This site offers a binder an awkward chemical mix: exposed β-strands carrying greasy side chains, flanked by arginines and by a loop with open backbone groups. A partner has to cover the nonpolar surface without stranding a charge or a hydrogen-bonding group. The target is the UPF0235 protein KDB86_05025 from Actinomycetota, possibly one domain of it, and the binder is a 115-residue nanobody. All structures and binding effects here come from computation, not from measurement.

Target sequence: MRFTIRVKPRSKRPFVGGSWGQDTLIVSVAAPAVDGKANAAVVAALSEALNVTLRQVHIVAGHRVRIKLIEVLDPPADLAARISELLVAAR

Starting nanobody: QVQLQESGGGLVQAGGSLRLSCAASGSISDAYLLTWYRQAPGKQREWVATMASDGSTYYASSVEGRFTLSRDNAKNTVYLQMNSLKPEDTAVYYCNLNELGGEYWGQGTQVTVSS

In silico complex, binder last:
């Protein structure tokens, strides 16, 4: 299952929730922006928020930009519903 | 609002080449992914290749080494150069743009590779 995220770097706490534009899930991380340093924090935040393992979460594209294509391998049946809930979550 | 137009599809013999174009009209944010997908009859749509706004490129293993992304920023156009085409590359090819303001799809262009 693939979906797009927008990374919000240099946040005080990790958080997965809210949407940018229409349907792009926001992933907030404490790590500094861009050049790939945020990628490990993004994978960890998504793993926790989606209740999947780190090995299931892959950045397919956009490793060095703030909009990324994510793939979850062997997704649980409720993954789409969880993403929909997170898109409307407020901090 | 963004509109996408694919072009460059057609009929080609195995081993041949085609270049697909995805031209975007309208304003695009400085952060985007432009992705080529393809869908063969009776199959699910599959990821082919992605270009990020920083110019980095990503390919599915089935096409890596044969397909090459490039872009012309003045024309807001991304190209997919498809070389060494195989009958299993036969599909409708769609471009998709994900940017900070939205997600957009083109109408698709047919690629047919005859044996």
């Amino acid at each position: 299952m693939r979906f797009t995220i927008r990374v919000k770097p240099r946040s005080k706490r990790p958080f997965v929730g809210g949407s940018w534009g229409q349907d792009t899930l926001i992933v907030s991380v404490a790590a500094p922006a861009v050049d790939g340093k945020a990628n490990a924090a993004v994978v960890a935040a998504l793993s926790e928020a989606l209740n999947v393992t780190l090995r299931q979460v892959h950045i397919v594209a956009g490793h060095r930009v703030r909009i990324k294509l994510i793939e979850v391998l062997d997704p649980p049946a409720d993954l789409a519903a969880r993403i929909s809930e997170l898109l409307v979550a407020a901090r | 609002q963004v509109q996408l137009q694919e072009s460059g599809g057609g009929l080609v013999q195995a081993g041949g080449s085609l270049r697909l174009s995805c031209a975007a009209s309208g304003s695009i944010s400085d952060a985007y992914l432009l992705t080529w997908y393809r869908q063969a009859p009776g199959k699910q749509r599959e990821w082919v290749a992605t270009m990020a706004s920083d110019g980095s490129t990503y390919y599915a293993s089935s096409v890596e080494g044969r397909f090459t992304l490039s872009r012309d920023n003045a024309k807001n156009t991304v190209y997919l150069q498809m070389n060494s085409l195989k009958p299993e590359d036969t599909a409708v090819y769609y471009c998709n743009l994900n940017e900070l303001g939205g997600e957009y799809w083109g109408q698709g262009t047919q690629v047919t590779v005859s044996s």

Residues are numbered sequentially along each chain, not by an antibody scheme. Mutations are always in the binder, and each candidate is built on the current lead, initially the starting nanobody.

## Candidate 1: Leu33Glu and Leu100Lys

Leu33, in CDR1, rests on target Ile67, Lys68 and Leu69. Leu100, in CDR3, lies against target Arg6 and Trp20, with a backbone hydrogen bond to the latter. Introducing Leu33Glu and Leu100Lys is predicted to lower binding sharply. No reliable complex emerges. A charge on the greasy strand or a lysine beside an arginine could each be costly, and the pair does not separate them.

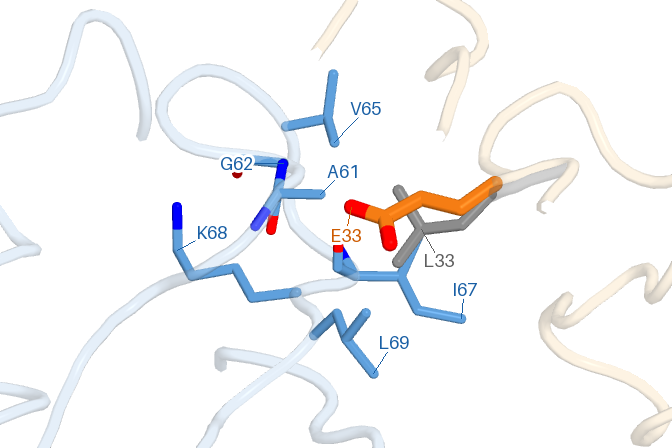
Leu33Glu on the earlier pose near target Ile67, Lys68 and Leu69, with the old side chain gray, the new one orange and target residues blue. Here and below, any dashes link polar atoms that lie close in one sampled model; a bond that most other predictions lack is treated as absent in the text.

## Candidate 2: Leu100Val

Leu100Val shortens the side chain that meets target Arg6 and Trp20. This binder is predicted to underperform the current lead. Val100 makes only a backbone hydrogen bond to Arg6, and the nanobody moves, taking its Trp47 off target Val60 and its Thr50 off target Ala61. Valine probably lacks the reach to pack as leucine does.

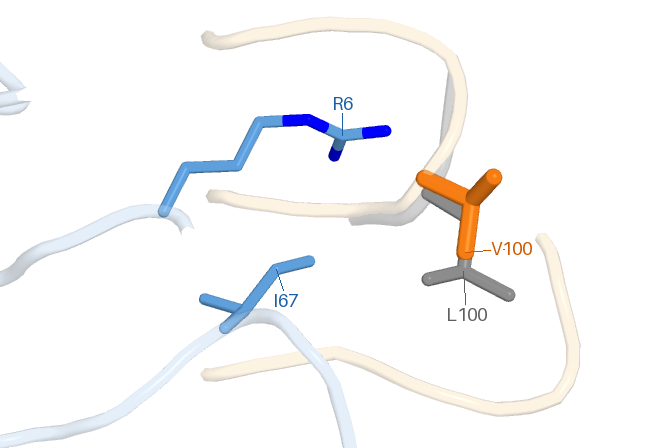
Leu100Val near target Arg6 and Ile67, with the old binder laid onto the new pose.

## Candidate 3: Asp30Asn and Tyr58Ile

Asp30 only grazes target Arg66. Tyr58, in CDR2, covers target Ala61, Gly62 and His63 and hydrogen-bonds to the His63 backbone. Predicted affinity after Asp30Asn and Tyr58Ile stands far below that of the current lead. The binding mode becomes uncertain. Removing a negative charge near an arginine may hurt, as may a wholly nonpolar residue at position 58.

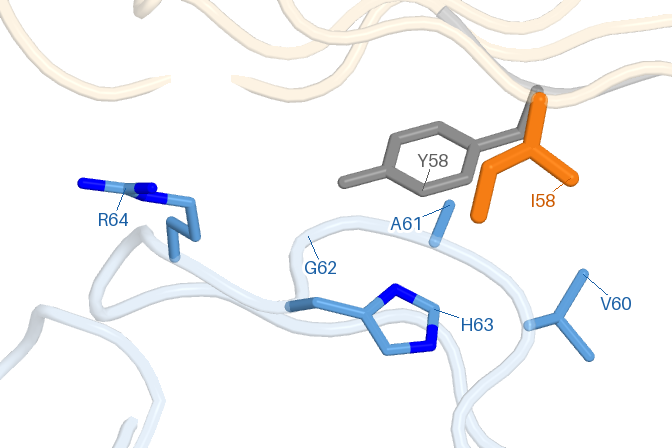
Tyr58Ile on the earlier pose, beside target Val60 through Arg64.

## Candidate 4: Ala31Gly and Gly101Gln

Binder Ala31 and Gly101 make light contact with target Ile67 and Gly21, respectively. Introducing Ala31Gly and Gly101Gln is expected to lower binding. Gly31 skims target Val65 and Ile67, and Gln101 skims Trp20. The nanobody shifts, and its Trp47, Thr50 and Asn98 lose packing against target Val60, Ala61 and Thr4, respectively. Adding one glycine and removing another may change the loop shapes that the binder prefers.

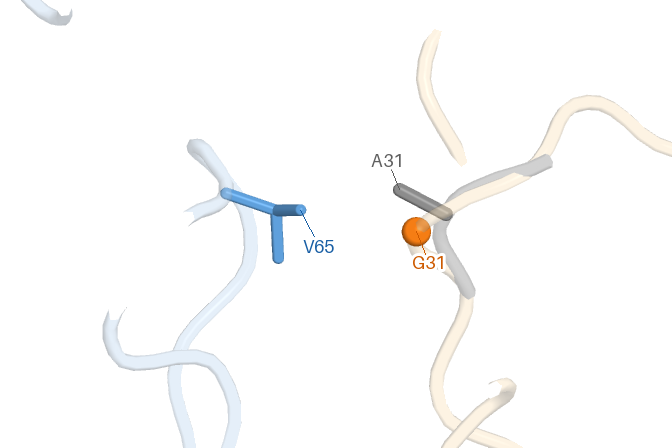
Ala31Gly near target Val65, with the old binder laid onto the new pose.

## Candidate 5: Leu100Met

Leu100Met puts a longer, unbranched chain at the contact with target Arg6 and Trp20. This binder is predicted to fall far short of the current lead. Met100 lies against target Arg66 and Ile67 instead, with a backbone hydrogen bond to Arg6. In the shifted complex, binder Tyr58 reaches target Leu69, but Trp47 and Thr50 leave target Val60 and Ala61. Since valine also fares worse, leucine's shape seems to matter beyond its hydrophobicity.

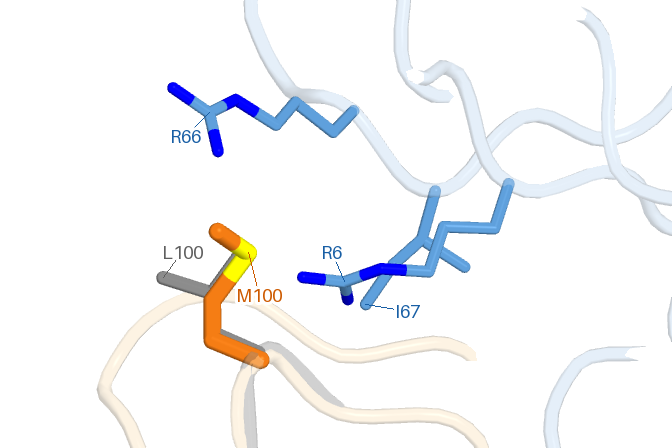
Leu100Met near target Arg6, Arg66 and Ile67, with the old binder laid onto the new pose.

## Candidate 6: Tyr32Gly

Binder Tyr32 has only a glancing contact with target Ile67. Computed affinity after Tyr32Gly stands far below that of the current lead. No dependable docking is found. So faint a contact does not explain the loss; the ring may instead help shape CDR1 next to Leu33.

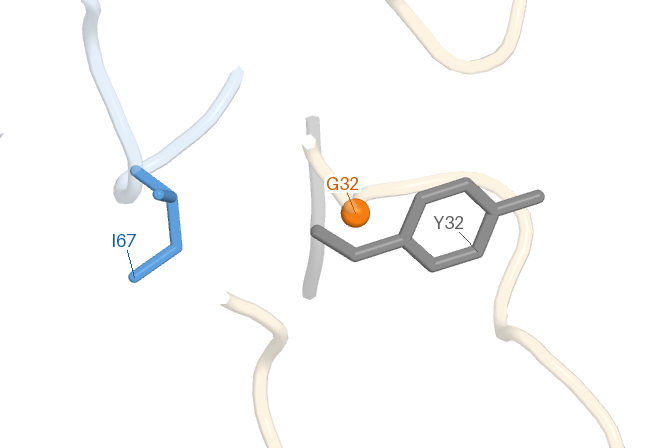
Tyr32Gly beside target Ile67.

## Candidate 7: Tyr58Leu

Tyr58Leu replaces the ring that spans target Ala61 to His63 and bonds to the His63 backbone. Introducing it is predicted to weaken binding greatly. The nanobody has no well-defined placement. As with isoleucine in candidate 3, a bulky side chain with no polar group may be a poor match for this strand edge and loop.

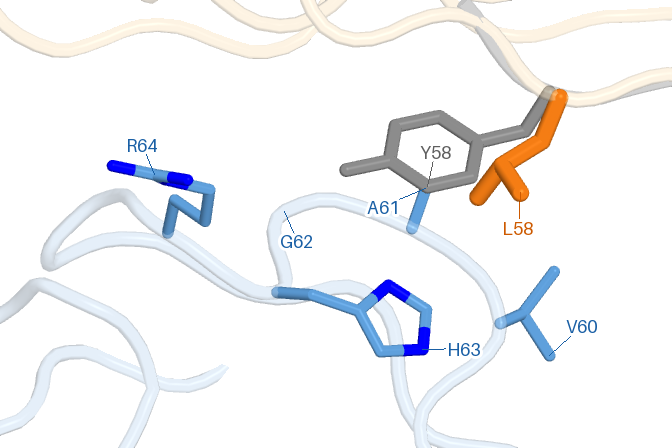
Tyr58Leu on the earlier pose, beside target Val60 through Arg64.

## Candidate 8: Ala52Ile

Ala52, in CDR2, sits just within reach of target Gly62 and Val65. The binder carrying Ala52Ile is predicted to underperform the current lead by a wide margin. Its position on the target is unresolved. Light contact need not mean spare room, and a branched side chain probably crowds the target loop or the binder's own neighbouring residues.

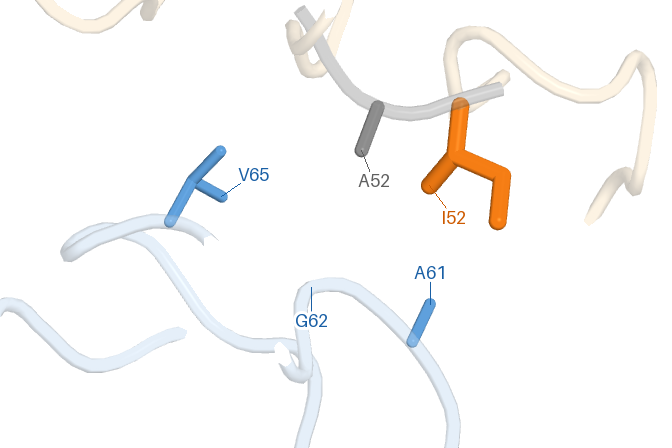
Ala52Ile near target Ala61, Gly62 and Val65.

## Candidate 9: Tyr58Thr

Tyr58Thr puts a small hydroxyl-bearing residue in place of the ring on target Ala61, Gly62 and His63. Predicted affinity stands above that of the current lead, and this candidate takes over.

Thr58 rests against target Val60. Binder Leu33 gains contact with target Thr4, Thr50 trades Ala61 for Leu69, and Ala52 settles onto Ala61. Binder Trp47 lets go of target Val60, and Asn98 no longer packs against Thr4. The tyrosine and its hydrogen bond are thus dispensable. Threonine, smaller and more polar than leucine or isoleucine, plausibly lets CDR2 seat better.

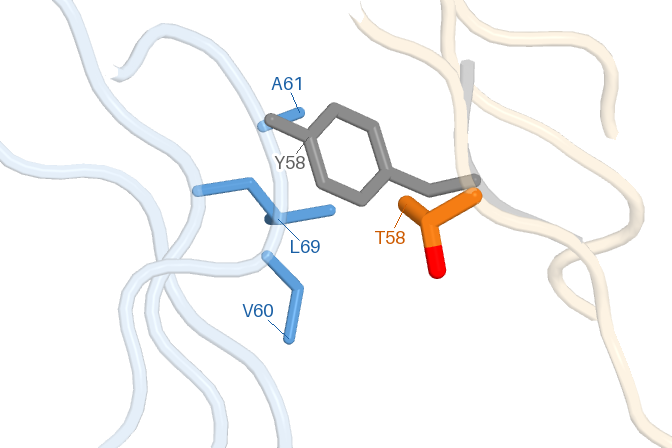
Tyr58Thr near target Val60, Ala61 and Leu69, with the old binder laid onto the new pose.

## Candidate 10: Tyr32Leu and Thr57Val

In the lead, which now carries Thr58, Tyr32 brushes target Ile67 and Thr57 brushes target Val60. Introducing Tyr32Leu and Thr57Val is expected to lower binding severely. The nanobody docks differently, with Leu32 loosely near target Thr4, Ile67 and Leu69, and Val57 making no lasting contact. This fits a structural role for Tyr32, though Thr57Val may share the blame.

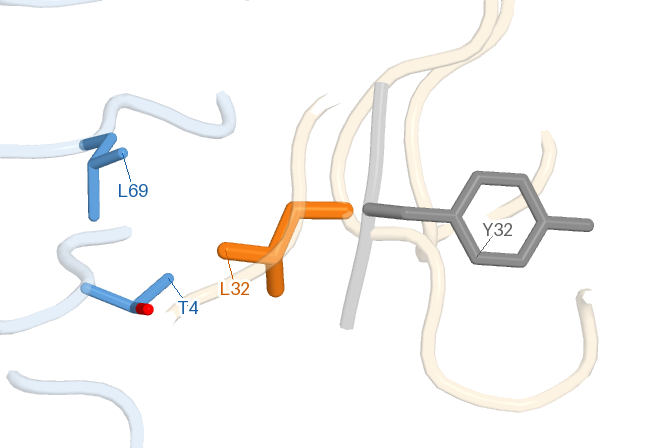
Tyr32Leu near target Thr4 and Leu69, with the old binder laid onto the new pose.

## Candidate 11: Asp54Leu and Tyr59Leu

Binder Asp54 lay against target Val65 at the start. It now nestles by target Gly62 and Arg64 and hydrogen-bonds to the backbone of His63 and Arg64. Binder Tyr59 has no persistent target contact. With Asp54Leu and Tyr59Leu, the binder is predicted to trail the current lead badly. No trustworthy complex forms. Leucine cannot accept hydrogen bonds through its side chain, which makes position 54 the likelier cause.

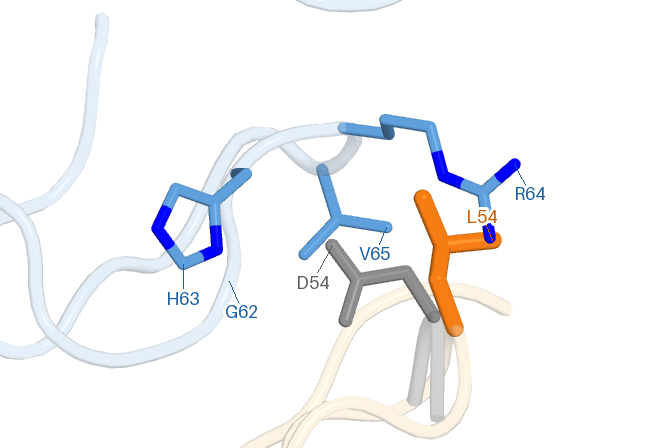
Asp54Leu on the earlier pose, beside target Gly62, His63, Arg64 and Val65.

## Candidate 12: Asp54Thr

Asp54Thr keeps a polar group at the position bonded to the backbone of target His63 and Arg64. Modelled affinity stands far below that of the current lead. The docking is again uncertain. A neutral hydroxyl apparently cannot stand in for a carboxylate, whose oxygens suit the backbone NH groups of a positively charged loop.

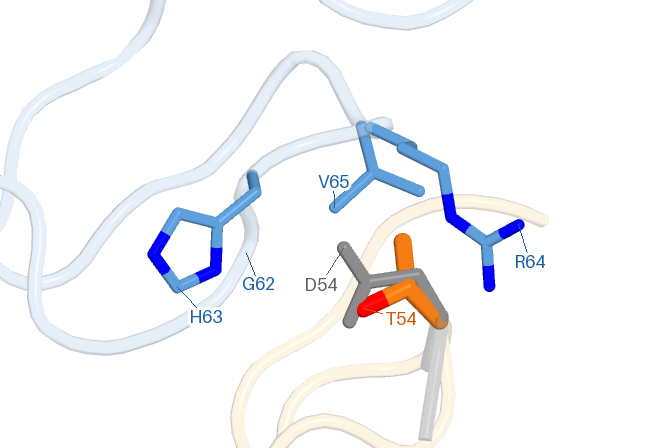
Asp54Thr on the earlier pose, beside target Gly62 through Val65.

## Candidate 13: Asp54Leu

Here Asp54Leu alone changes the residue that engages target Gly62, His63 and Arg64. Introducing it is predicted to lower binding steeply. The complex is ill defined, so this mutation suffices for a loss like that of candidate 11. A nonpolar side chain presumably leaves the loop's backbone groups without a partner.

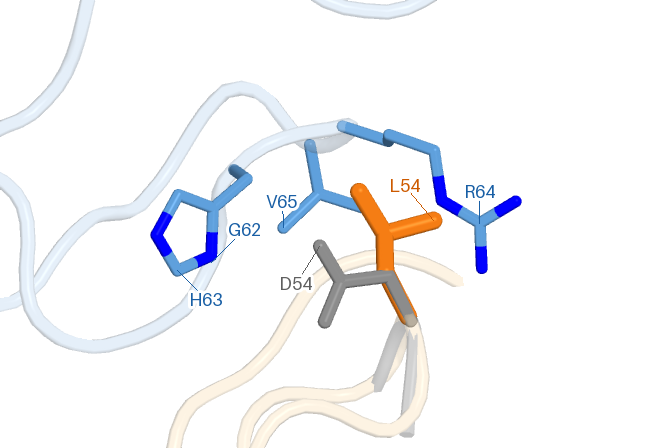
Asp54Leu as a single mutation on the earlier pose, beside target Gly62 through Val65.

## Candidate 14: Glu99Ser and Glu103Ile

Both glutamates are in CDR3, with Glu99 lightly touching target Trp20 and Ile67, and Glu103 lightly touching target Gln22. The binder carrying Glu99Ser and Glu103Ile is predicted to outperform the current lead, and both mutations are carried forward.

The backbone of Ser99 hydrogen-bonds to target Trp20, Ile103 leans on that same tryptophan, and binder Leu100 gains contact with target Arg66. Clearing poorly paired charges from beside an aromatic ring and supplying a nonpolar partner is a plausible explanation. Neither mutation is tested alone, so the credit belongs to the pair.

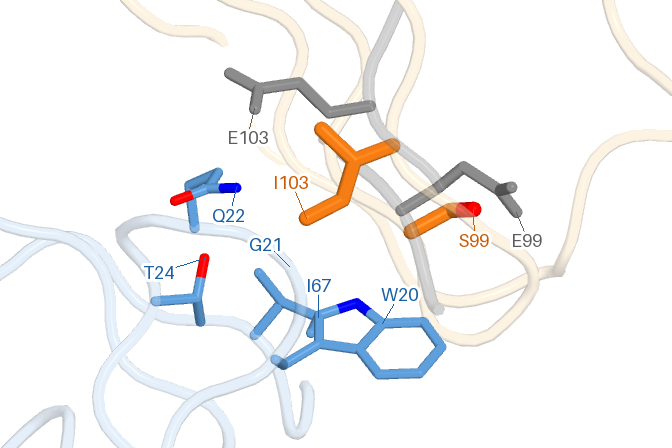
Glu99Ser and Glu103Ile near target Trp20, Gln22, Thr24 and Ile67.

## Candidate 15: Tyr59Asp and Asn98Tyr

In the new lead, Tyr59 grazes target Arg2 and Asn98 hydrogen-bonds to target Thr24. Predicted affinity after Tyr59Asp and Asn98Tyr stands far below that of the current lead.

Asp59 finds no steady partner. Tyr98 keeps the Thr24 bond and lies on target Thr4 and Ile67, while binder Tyr32 also closes on Ile67. However, the nanobody shifts: its Ala52 leaves target Ala61, and its Asp54 loses both Gly62 and the His63 backbone bond. The larger ring may lever CDR2 away, although Asp59 could also unsettle that loop.

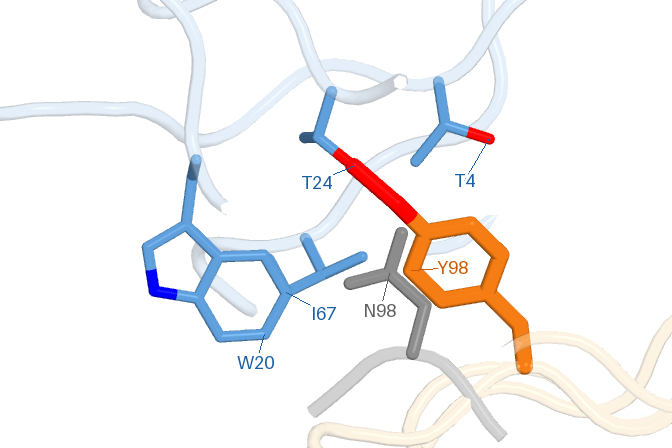
Asn98Tyr among target Thr4, Trp20, Thr24 and Ile67.

## Candidate 16: Ser53Tyr and Gly101Thr

Binder Ser53 and Gly101 sit at the fringe, just touching target Val65 and Trp20, respectively. Introducing Ser53Tyr and Gly101Thr is expected to reduce binding greatly. Tyr53 presses against Val65, and Thr101 stays in light contact with Trp20. These contacts do not account for the drop. Strain in either loop is possible, and candidate 4 also lost ground with Gly101 replaced.

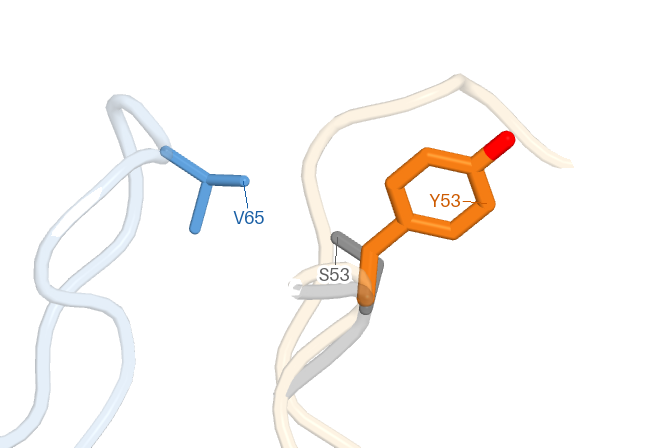
Ser53Tyr beside target Val65.

## Candidate 17: Leu33Phe

Leu33Phe enlarges the nonpolar residue seated on target Ile67, Lys68 and Leu69. This binder is predicted to underperform the current lead heavily. It has no reliable placement. The rigid ring probably overfills a space that suits leucine, so greasiness alone is not enough here.

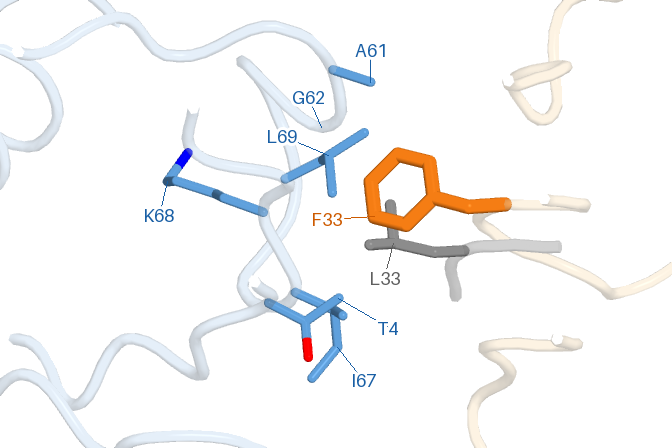
Leu33Phe near target Thr4, Ala61, Ile67, Lys68 and Leu69.

## Candidate 18: Ala31Asp

Binder Ala31 now rests against target Val65. Computed affinity after Ala31Asp stands above that of the current lead, so the mutation is kept. Asp31 retains Val65 and adds target Arg66, packing against it, hydrogen-bonding to its backbone and forming a salt bridge with its side chain. A short acid probably suits this spot because it can satisfy both backbone and charge, which neither alanine nor glycine can do.

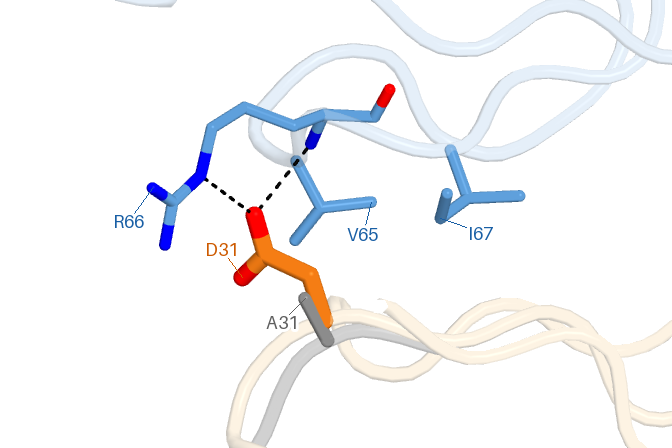
Ala31Asp beside target Val65, Arg66 and Ile67.

## Candidate 19: Asp54Arg

Asp54Arg reverses the charge of the residue that lies against target Gly62 and Arg64 and bonds to the backbone of His63 and Arg64. Introducing it is predicted to lower binding markedly.

Arg54 abandons that loop for a salt bridge with target Asp35. Binder Asp31 gains a bond to the target Ile67 backbone and Leu33 reaches target Ala61. Against this, Asp31 loses its Arg66 salt bridge, Ala52 leaves Ala61, and binder Ser56 loses its bond to the target Gly62 backbone. The new ion pair seems a poor exchange for the network around a short carboxylate.

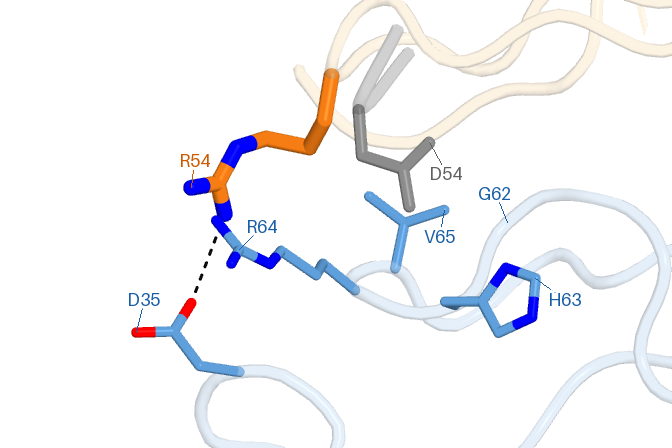
Asp54Arg with target Asp35 and the stretch from Gly62 to Val65.

## The resulting design

The best design is candidate 18, which carries Ala31Asp, Tyr58Thr, Glu99Ser and Glu103Ile. Its predicted binding is far better than that of the starting nanobody, and its interface is modelled with confidence.

Final sequence: QVQLQESGGGLVQAGGSLRLSCAASGSISDDYLLTWYRQAPGKQREWVATMASDGSTTYASSVEGRFTLSRDNAKNTVYLQMNSLKPEDTAVYYCNLNSLGGIYWGQGTQVTVSS

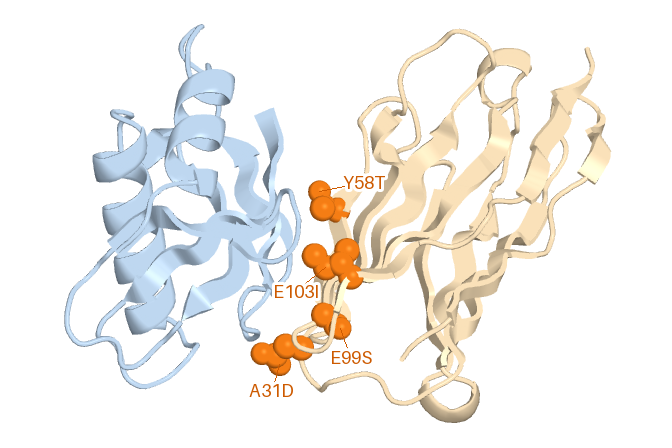
The final complex, with the target pale blue, the binder pale orange and the side chains that differ from the start as orange spheres.

## What this target wants

The predictions favor a closely fitted nonpolar centre. Binder Leu33 covers target Ile67 to Leu69, with Trp47 and Thr50 also on Leu69. Leu100 lies against target Arg6, Arg66 and Ile67, and Asn98 bonds to target Thr24. Leucine beats every replacement tried at positions 33 and 100.

Along the target's Gly62 to Arg66 loop, the predictions favor short acids that engage the backbone: Asp54 at His63 and Arg64, and Asp31 at Arg66, helped by Ser56 at Gly62. Nearby, small residues do best, with binder Ala52 on target Ala61 and Thr58 on Val60. Around target Trp20, the uncharged pair Ser99 and Ile103 is preferred to the glutamates.

They disfavor extra bulk at binder positions 33 and 52, large aliphatic residues at 58, and nonpolar, neutral or positive substitutes for Asp54. Tyr32 is best kept despite its faint contact, and Gly101 may be too, though it is only changed in pairs. A new contact is unlikely to pay if it pulls CDR2 off the target loop.